The target is an orphan protein from Pseudoalteromonas, possibly a single domain of it.

Target sequence: MKKFLPLLFLFSVPVYAEDVFFTSDKASSQFEFNTRCWAYAQIAEEPESVVDYYKNKARKEKFTEFQEGLNVGYASGFIKSGSMLLEISKTEAAQLVFNSTCKK

Starting antibody Fv, heavy chain (HC) and light chain (LC), each numbered sequentially: VH: QVQLVESGGGLIQPGGSLRLSCAASGFTIDSYEMSWVRQAPGKGLEWVSVISPQGGTYYADSVKGRFTISRDNSKNTLYLQMNSLRAEDTAVYYCARGQIADPEFRYWGQGTLVTVSS VL: QSALTQPPSASGSPGQSVTISCTGTSSNIGGGDDVSWYQQHPGKAPKLMIYEVSKRPSGVPDRFSGSKSGNTASLTVSGLQAEDEADYYCSSWDSSLNGVVFGGGTKLTVL

Modelled complex:
């Protein structure tokens, strides 16, 4: 290896920033994960059965309305920030995040 | 299919009370922000109130203190309790579904007419 | 309350384009991308035509387009058809009122 440049830029770095941005949402619990995916599914215009699935999973965890509201607010702000940064609609941003984070 | 069906409109005298209902089908009502929007005859649209999935409620200044938005999740139904009605409350009242933190209304009911007249 | 100003009427002939303006302030249209447009035929509920300034819901023809500059949003209806004759309302979030505001409405006539 004769060049000083990191190999990561040439071989392993993602080709566009929006994939890295939308895969960086990291929930620390099942409640956070399901609540955020509920919001992402709603903004992404996923089928109603998908929206209900994540809401019902979140609501099975014992939680307060305050804790739910914090995670909905996090998800909404995450999508708005990504939409502004990448100059795409909130629906498109949510589709990207939902597909990368919630579909597993 | 997402559907919203309002009911409970009618003729009432000033100072009276009336409760509007909005039966939702095709989705679960506490999954979305739900709003009431009204339209006086021959006039434009006016936002009235919203309830969030978490139960937070907000009101336009013109109705604050007189109107109460609520829901019954077991009946999948939204309500608007209207007290101390005035002539200027005469309108078609629409139930509308929003999204989390978004002001857009993608689904509307057919409306129910409230007439406040002596 | 008409925090947003629209012309009371607009008209065009079939096949032409018409633009409807919606003017607000920095607390509403000027402050974000939360601009929507609704079409309303007589006796019917409003229908969402445009959201987030320029996006169309599924099923809305691409001859409906939206834009904004500063405090003014615009709805353009191209290739006018008879069924486009309706009332059109803009809306925006208003940060000073912490609520949704609507324009006064524009009656579009297809000549």
């Amino acid at each position: 290896m004769k060049k000083f440049l990191p190999l990561l830029f040439l071989f392993s770095v993602p080709v566009y920033a929006e994939d890295v941005f939308f895969t960086s949402d990291k929930a620390s619990s099942q409640f956070e994960f399901n609540t955020r995916c509920w919001a992402y599914a709603q903004i992404a215009e996923e089928p109603e059965s998908v929206v209900d699935y994540y809401k019902n999973k979140a609501r099975k965890e014992k939680f307060t309305e305050f804790q739910e509201g914090l995670n909905v607010g996090y998800a909404s702000g995450f999508i708005k920030s990504g939409s502004m940064l990448l100059e795409i609609s909130k629906t498109e941003a949510a589709q990207l995040v939902f597909n990368s984070t919630c579909k597993k | 299919q997402v559907q919203l069906v309002e009911s409970g409109g009618g003729l009432i005298q000033p100072g009276g009370s009336l409760r509007l209902s909005c039966a939702a089908s095709g989705f679960t009502i506490d999954s979305y922000e739900m709003s009431w929007v009204r339209q006086a005859p021959g006039k434009g649209l006016e936002w009235v109130s919203v309830i969030s999935p978490q139960g937070g409620t907000y009101y336009a200044d013109s109705v604050k203190g007189r109107f109460t938005i609520s829901r019954d999740n077991s009946k999948n139904t939204l309500y608007l309790q209207m007290n101390s009605l005035r002539a200027e409350d005469t309108a078609v009242y629409y139930c509308a579904r929003g999204q989390i933190a978004d002001p857009e209304f993608r689904y509307w009911g057919q409306g129910t007419l409230v007439t406040v007249s002596s | 309350q008409s925090a947003l100003t629209q012309p009371p009427s607009a008209s065009g002939s079939p096949g032409q384009s018409v633009t409807i303006s919606c003017t607000g302030t920095s607390s509403n249209i000027g402050g974000g991308d939360d601009v929507s447009w609704y079409q309303q035929h007589p006796g019917k509920a409003p229908k969402l035509m445009i959201y987030e300034v320029s996006k169309r819901p599924s099923g809305v023809p691409d001859r409906f387009s939206g834009s904004k500059s500063g405090n003014t949003a615009s709805l353009t209806v191209s290739g006018l058809q008879a069924e486009d004759e309706a009332d059109y309302y803009c809306s925006s979030w208003d940060s000073s009122l912490n609520g949704v505001v609507f324009g006064g409405g524009t009656k579009l006539t297809v000549l």

Nothing here is measured in a lab: the structures and the effect of every mutation are computed predictions.

## Trial 1: HC I100S

The starting design is the first reference. Its HC Ile100, in CDR-H3, packs against target Ala39, Gln42 and Val72, and has a backbone hydrogen bond with Gln42. With serine here, predicted binding is sharply reduced.

The model cannot place the variant reliably. Serine could keep the backbone bond, so the likely problem is that a small polar side chain leaves a largely hydrophobic patch uncovered.

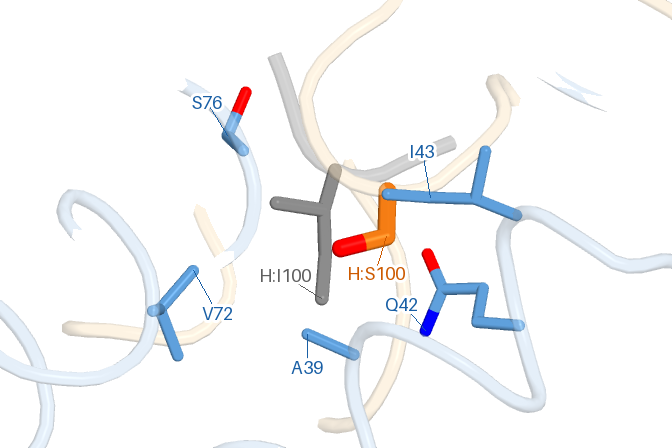
HC I100S overlaid on the reference pose near target Ala39, Gln42 and Val72, with the old side chain gray, the new one orange and target residues blue. The close-ups each come from a single predicted structure, whose polar contacts are dashed; only those that persist from model to model count as bonds in the text.

## Trial 2: HC T28P

HC Thr28, in CDR-H1, hydrogen bonds to target Asp52. The proline variant scores far below the reference.

No dependable binding mode emerges. Proline has neither a hydroxyl nor a backbone NH to offer an aspartate, and its ring may also distort the loop.

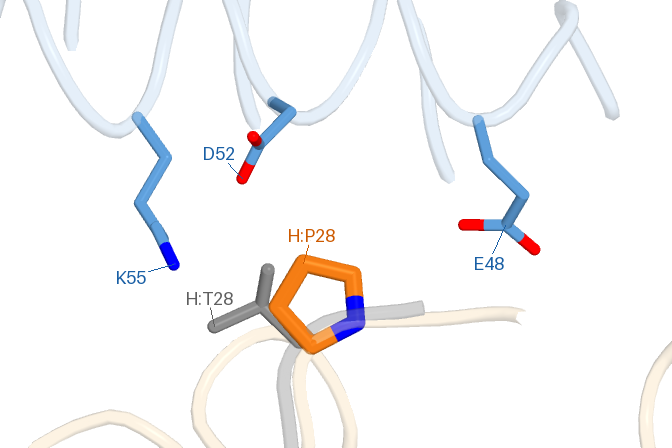
HC T28P with target Glu48, Asp52 and Lys55.

## Trial 3: LC K55H

LC Lys55, in CDR-L2, rests against Ser89 in a target loop. Histidine leaves predicted binding essentially unchanged.

It makes the same contact, which suggests that a full positive charge is unnecessary here. Lysine stays for now.

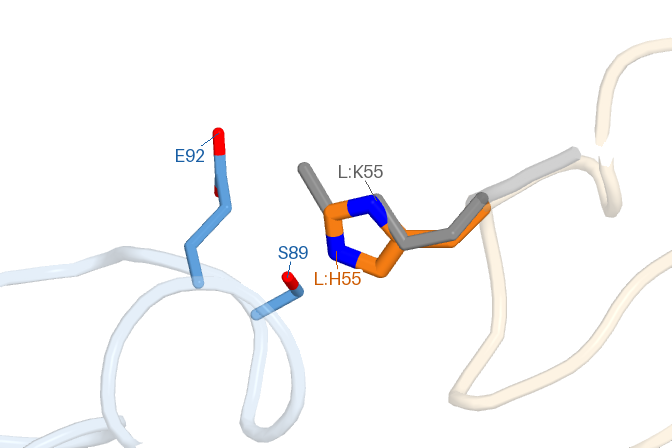
LC K55H with target Ser89 and Glu92.

## Trial 4: HC S31L

HC Ser31, in CDR-H1, hydrogen bonds to target Lys55 and has a backbone hydrogen bond with target Gln42. Predicted affinity decreases steeply with leucine.

The variant's placement is uncertain. Leucine probably brings too much bulk to a close, polar contact, and its side chain cannot hydrogen bond.

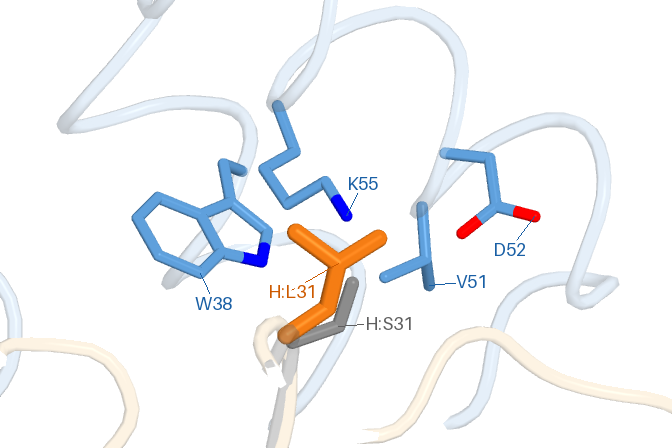
HC S31L overlaid on the reference pose, with target Trp38, Val51, Asp52 and Lys55.

## Trial 5: HC Y32Q

HC Tyr32, also in CDR-H1, lies against target Gln42, Glu48 and Val51 and hydrogen bonds to Glu48. The glutamine variant is expected to be a much weaker binder.

There is no trustworthy complex to inspect. Glutamine can still hydrogen bond, so the missing ingredient is probably the ring's broad packing surface.

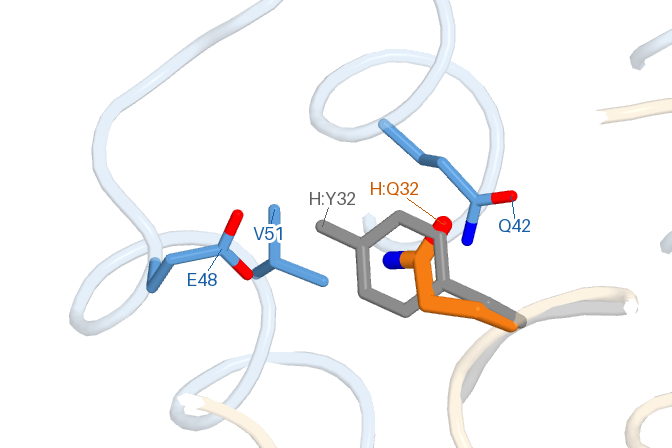
HC Y32Q overlaid on the reference pose, with target Gln42, Glu48 and Val51.

## Trial 6: HC Q54E + HC G98S

HC Gln54, in CDR-H2, hydrogen bonds to target Glu68 and packs against it and Gly69. HC Gly98, in CDR-H3, only grazes target Gln42. Together the mutations are predicted to impair binding severely.

The model settles on no clear arrangement. Glutamate could be repelled by target Glu68, and serine could crowd or reshape CDR-H3, but their effects cannot be separated.

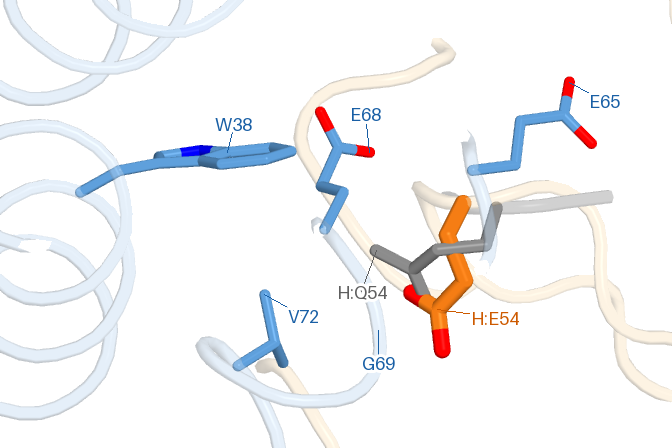
HC Q54E with target Trp38, Glu65, Glu68, Gly69 and Val72.

## Trial 7: HC F27Y + LC K55Y

HC Phe27, in CDR-H1, packs against target Glu48, while LC Lys55 touches target Ser89. Predicted binding is improved, and this pair becomes the reference.

HC Tyr27 keeps the Glu48 contact, and LC Tyr55 covers target Ile88 as well as Ser89. Elsewhere, HC Gln54 gains packing against target Glu65. Broader coverage of the target loop is a plausible explanation, though neither mutation is tested alone.

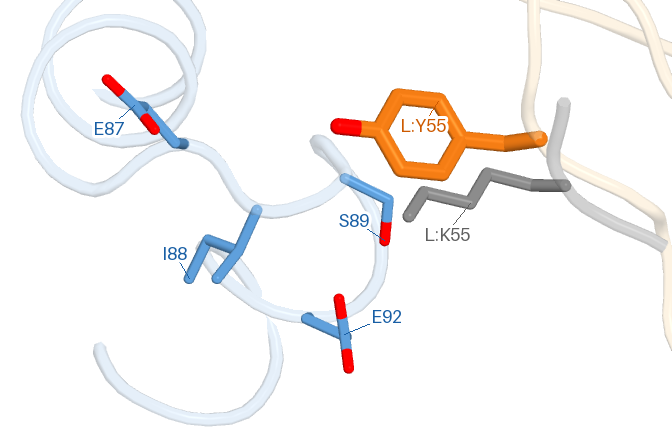
LC K55Y with target Glu87, Ile88, Ser89 and Glu92.

## Trial 8: LC Y55W

LC Tyr55 now sits against target Ile88 and Ser89. Tryptophan scores about level with the reference.

It touches the same residues, so the larger ring seems to add nothing useful. A salt bridge also appears between HC Glu104 and target Lys90, without any evident benefit. Tyrosine is retained.

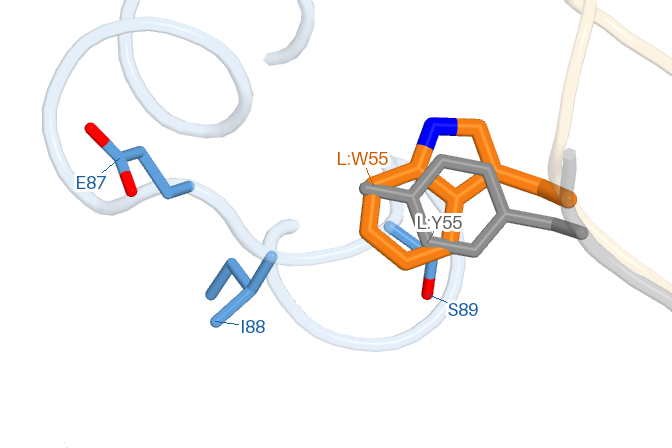
LC Y55W with target Glu87, Ile88 and Ser89.

## Trial 9: HC E104R

In the reference, HC Glu104 in CDR-H3 has no consistent contact with the target. With arginine, predicted affinity increases, and the mutation is carried forward.

HC Arg104 forms a salt bridge with target Glu45 and a hydrogen bond with target Thr91, while HC Arg106 gives up its own bridge to Glu45. The gain probably comes from replacing a negative charge near that glutamate with a positive one that also reaches Thr91.

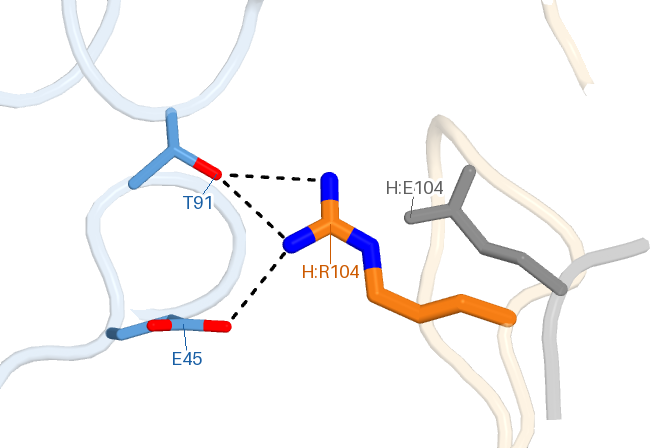
HC E104R with target Glu45 and Thr91.

## Trial 10: HC G26S

HC Gly26, in CDR-H1, just brushes target Glu48. Serine makes no appreciable difference to predicted binding.

Its contact is equally marginal, as suits a position at the rim. HC Ser31 loses its hydrogen bond to target Lys55, hinting that this bond is dispensable. The reference keeps glycine.

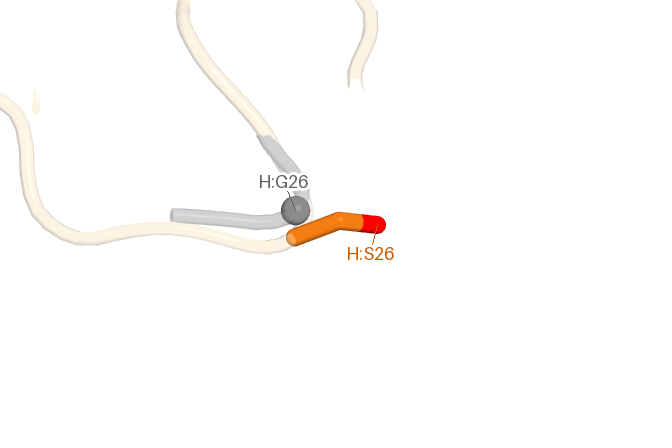
HC G26S, with no target residue close enough to be drawn.

## Trial 11: HC D30G + LC E52V

HC Asp30, in CDR-H1, packs against target Lys55 and forms salt bridges with it and Arg59. LC Glu52, in CDR-L2, lies against target Ser89 and Lys90 and hydrogen bonds to the Lys90 backbone. This variant scores far below the reference.

It cannot be positioned with confidence. Each mutation removes a carboxylate beside a basic target residue, so either or both could be responsible.

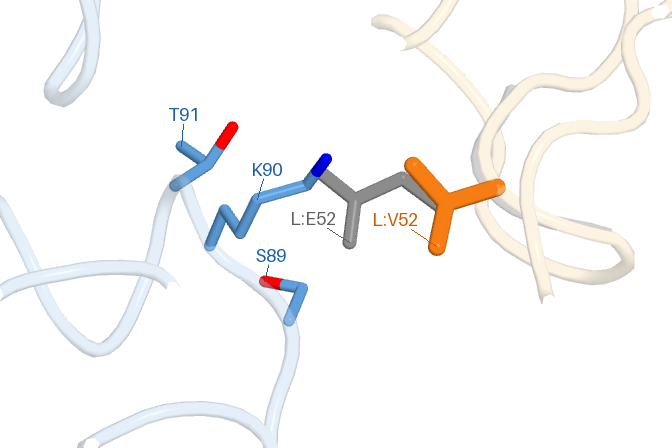
LC E52V overlaid on the reference pose, with target Ser89, Lys90 and Thr91.

## Trial 12: HC S31Y

In the current reference, HC Ser31 hydrogen bonds to target Asp52 and Lys55, with backbone hydrogen bonds to target Trp38 and Gln42. Tyrosine greatly reduces predicted binding.

The ring does find partners. It packs against target Asp52, Lys55 and Arg59 and hydrogen bonds to Asn56 and Arg59, and the Gln42 backbone bond survives. However, the Trp38 bond goes, HC Thr28 loses target Asp52, and HC Asp30 loses both its packing and its salt bridge with target Lys55.

Taken with leucine, this suggests that position 31 needs to stay small. A large residue can make contacts of its own while costing its neighbors theirs.

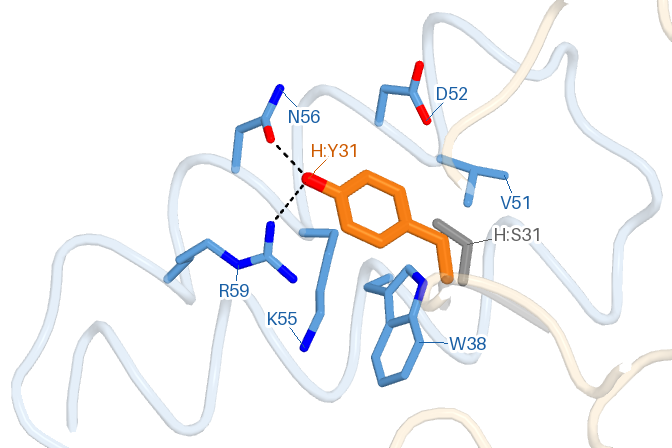
HC S31Y with target Trp38, Asp52, Lys55, Asn56 and Arg59.

## Trial 13: HC D30Y + HC R104Q

HC Asp30 pairs with target Lys55 and Arg59, and HC Arg104 engages target Glu45 and Thr91. A much weaker binder is expected from this combination.

The predicted complex is too uncertain to read. Both replacements are neutral, so the likely cost is lost charge pairing at separate parts of the interface, with each mutation's share unknown.

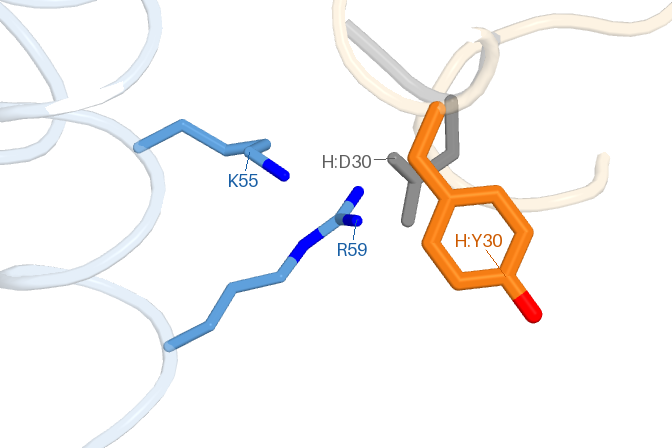
HC D30Y with target Lys55 and Arg59.

## Trial 14: HC R104K

This time only HC Arg104 changes, with its salt bridge to target Glu45 and hydrogen bond to target Thr91. Predicted affinity holds about steady with lysine.

Both interactions persist, and HC Gln99 adds a hydrogen bond to the backbone of target Gln42. A long, positive side chain appears to be what matters, whichever group carries the charge. Arginine remains in the reference.

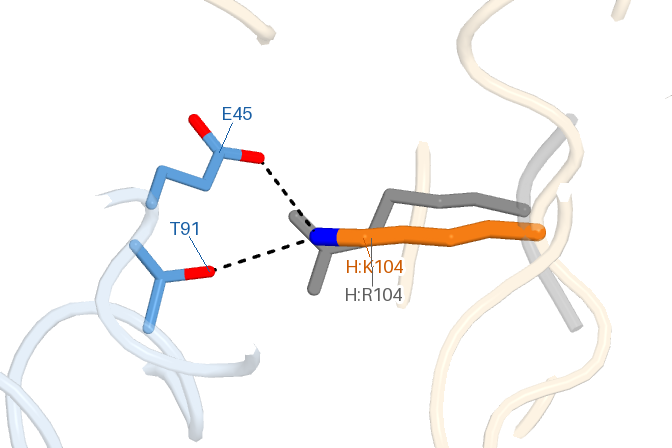
HC R104K with target Glu45 and Thr91.

## Trial 15: HC Q54R + HC R97Y

HC Gln54 packs against target Glu65, Glu68 and Gly69 and hydrogen bonds to Glu68. HC Arg97, at the base of CDR-H3, forms a salt bridge with target Glu48. The pair is predicted to impair binding heavily.

No convincing docked structure results. Arginine at 54 looks suited to the nearby glutamates in charge, but it may be too large, or any benefit may be swamped by losing the Glu48 bridge.

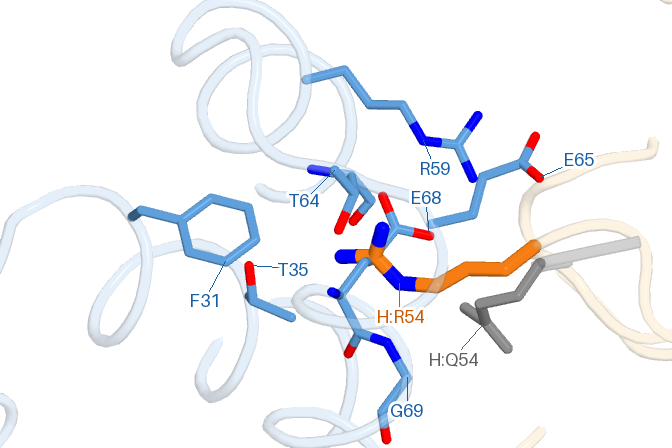
HC Q54R overlaid on the reference pose, with target Arg59, Glu65, Glu68 and Gly69.

## Trial 16: HC R97Y + HC I100M

HC Arg97 pairs with target Glu48, while HC Ile100 covers target Ala39, Gln42 and Val72. Predicted affinity decreases drastically.

Again the binding mode is unresolved. R97Y is shared with the previous trial, which casts suspicion on the lost salt bridge without isolating it. Methionine, though hydrophobic, may also fit less snugly than branched isoleucine.

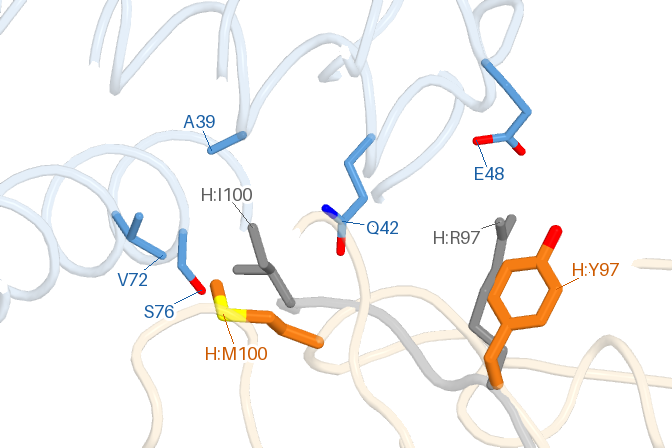
HC I100M and HC R97Y overlaid on the reference pose, with target Ala39, Gln42, Glu48 and Val72.

## Trial 17: HC T28E

HC Thr28 still hydrogen bonds to target Asp52. Glutamate is predicted to improve binding, and this variant takes over as the reference.

HC Glu28 packs against Asp52 and has a backbone hydrogen bond with it, then reaches on to a salt bridge with target Lys55 and a hydrogen bond with target Asn56. These gains apparently outweigh having a like charge beside Asp52. The backbone bond also fits the earlier result with proline, which has no NH to donate.

Elsewhere, HC Arg97 gains packing against target Glu48, HC Tyr32 loses its hydrogen bond to that residue, and framework HC Arg71 comes near the like-charged target Arg59.

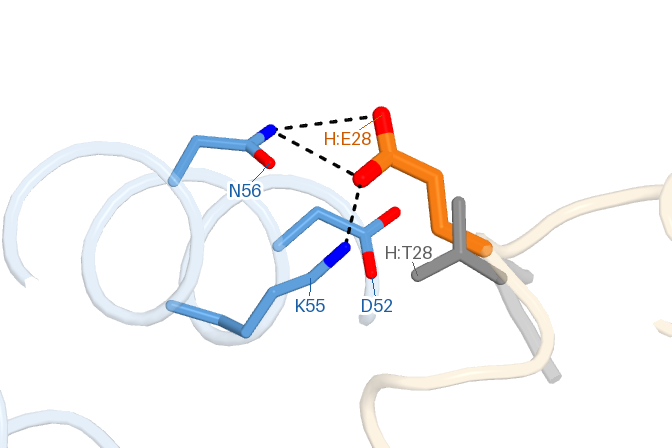
HC T28E with target Asp52, Lys55 and Asn56.

## Trial 18: HC E28T + HC P53Y

HC Glu28 engages target Asp52, Lys55 and Asn56. HC Pro53, in CDR-H2, packs against target Trp38 and has a backbone hydrogen bond with target Arg59. The variant scores far below the reference.

HC Thr28 returns to bonding only Asp52. HC Tyr53 touches target Trp38, Glu68 and Val72 but lacks the Arg59 bond. HC Tyr32 regains its hydrogen bond to target Glu48, and HC Gln54 gains one to the target Glu65 backbone. Against that, HC Asp30 stops packing against target Lys55, HC Gln54 stops packing against Glu68, and HC Ser31 loses its Trp38 bond.

Undoing T28E probably explains part of the drop, and the tyrosine may add to it by displacing its neighbors.

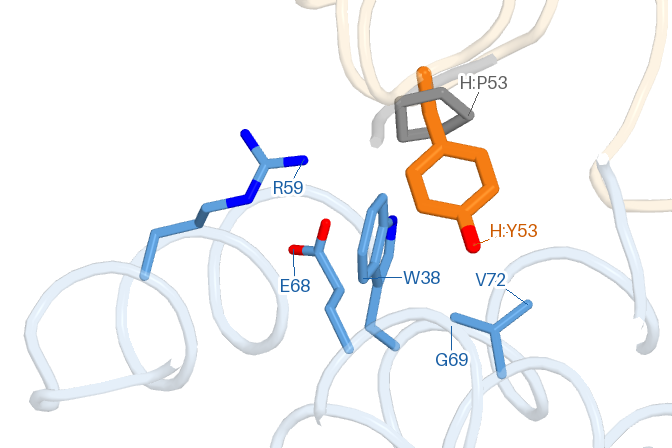
HC P53Y with target Trp38, Arg59, Glu68, Gly69 and Val72.

## The best design and what the target favors

The best design comes from trial 17 and carries HC F27Y + HC T28E + HC E104R + LC K55Y. Its interface is modelled with confidence, and it is expected to be a much stronger binder than the start.

Final sequence: VH: QVQLVESGGGLIQPGGSLRLSCAASGYEIDSYEMSWVRQAPGKGLEWVSVISPQGGTYYADSVKGRFTISRDNSKNTLYLQMNSLRAEDTAVYYCARGQIADPRFRYWGQGTLVTVSS VL: QSALTQPPSASGSPGQSVTISCTGTSSNIGGGDDVSWYQQHPGKAPKLMIYEVSYRPSGVPDRFSGSKSGNTASLTVSGLQAEDEADYYCSSWDSSLNGVVFGGGTKLTVL

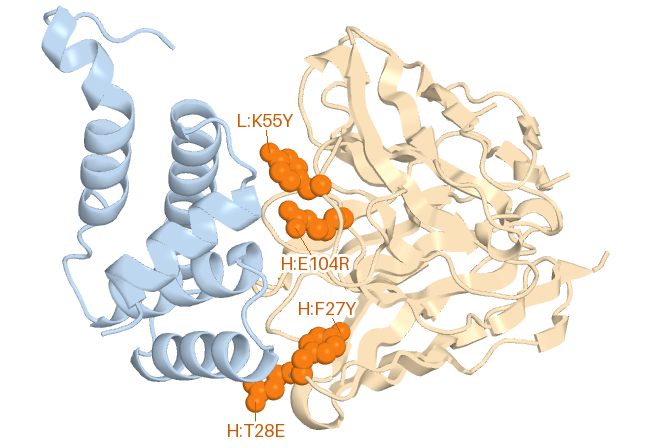
The final complex, with the target pale blue, the binder pale orange and side chains that differ from the start as orange spheres.

The predictions favor a branched hydrophobic residue at HC 100, over target Ala39, Gln42, Ile43 and Val72, and an aromatic ring at HC 32, against target Gln42, Glu48 and Val51. HC 31 does best as a small polar residue.

Around these, they favor matched charges. Acidic residues at HC 28 and 30 face target Lys55 and Arg59, while arginine or lysine at HC 104 meets target Glu45 and Thr91. HC Asp102 and LC Asp34 pair with target Lys90 in the model, though neither is tested. HC Asp30, Pro53, Gln54 and Arg97 and LC Glu52 look worth keeping, but that evidence comes only from paired mutations. HC 26 tolerates serine, and LC 55 accepts several large side chains.

The predictions argue against proline at HC 28, bulk at HC 31, smaller polar replacements at HC 32 or 100, and neutralizing established salt bridges. New contacts are a poor guide when they come at the expense of those already in place.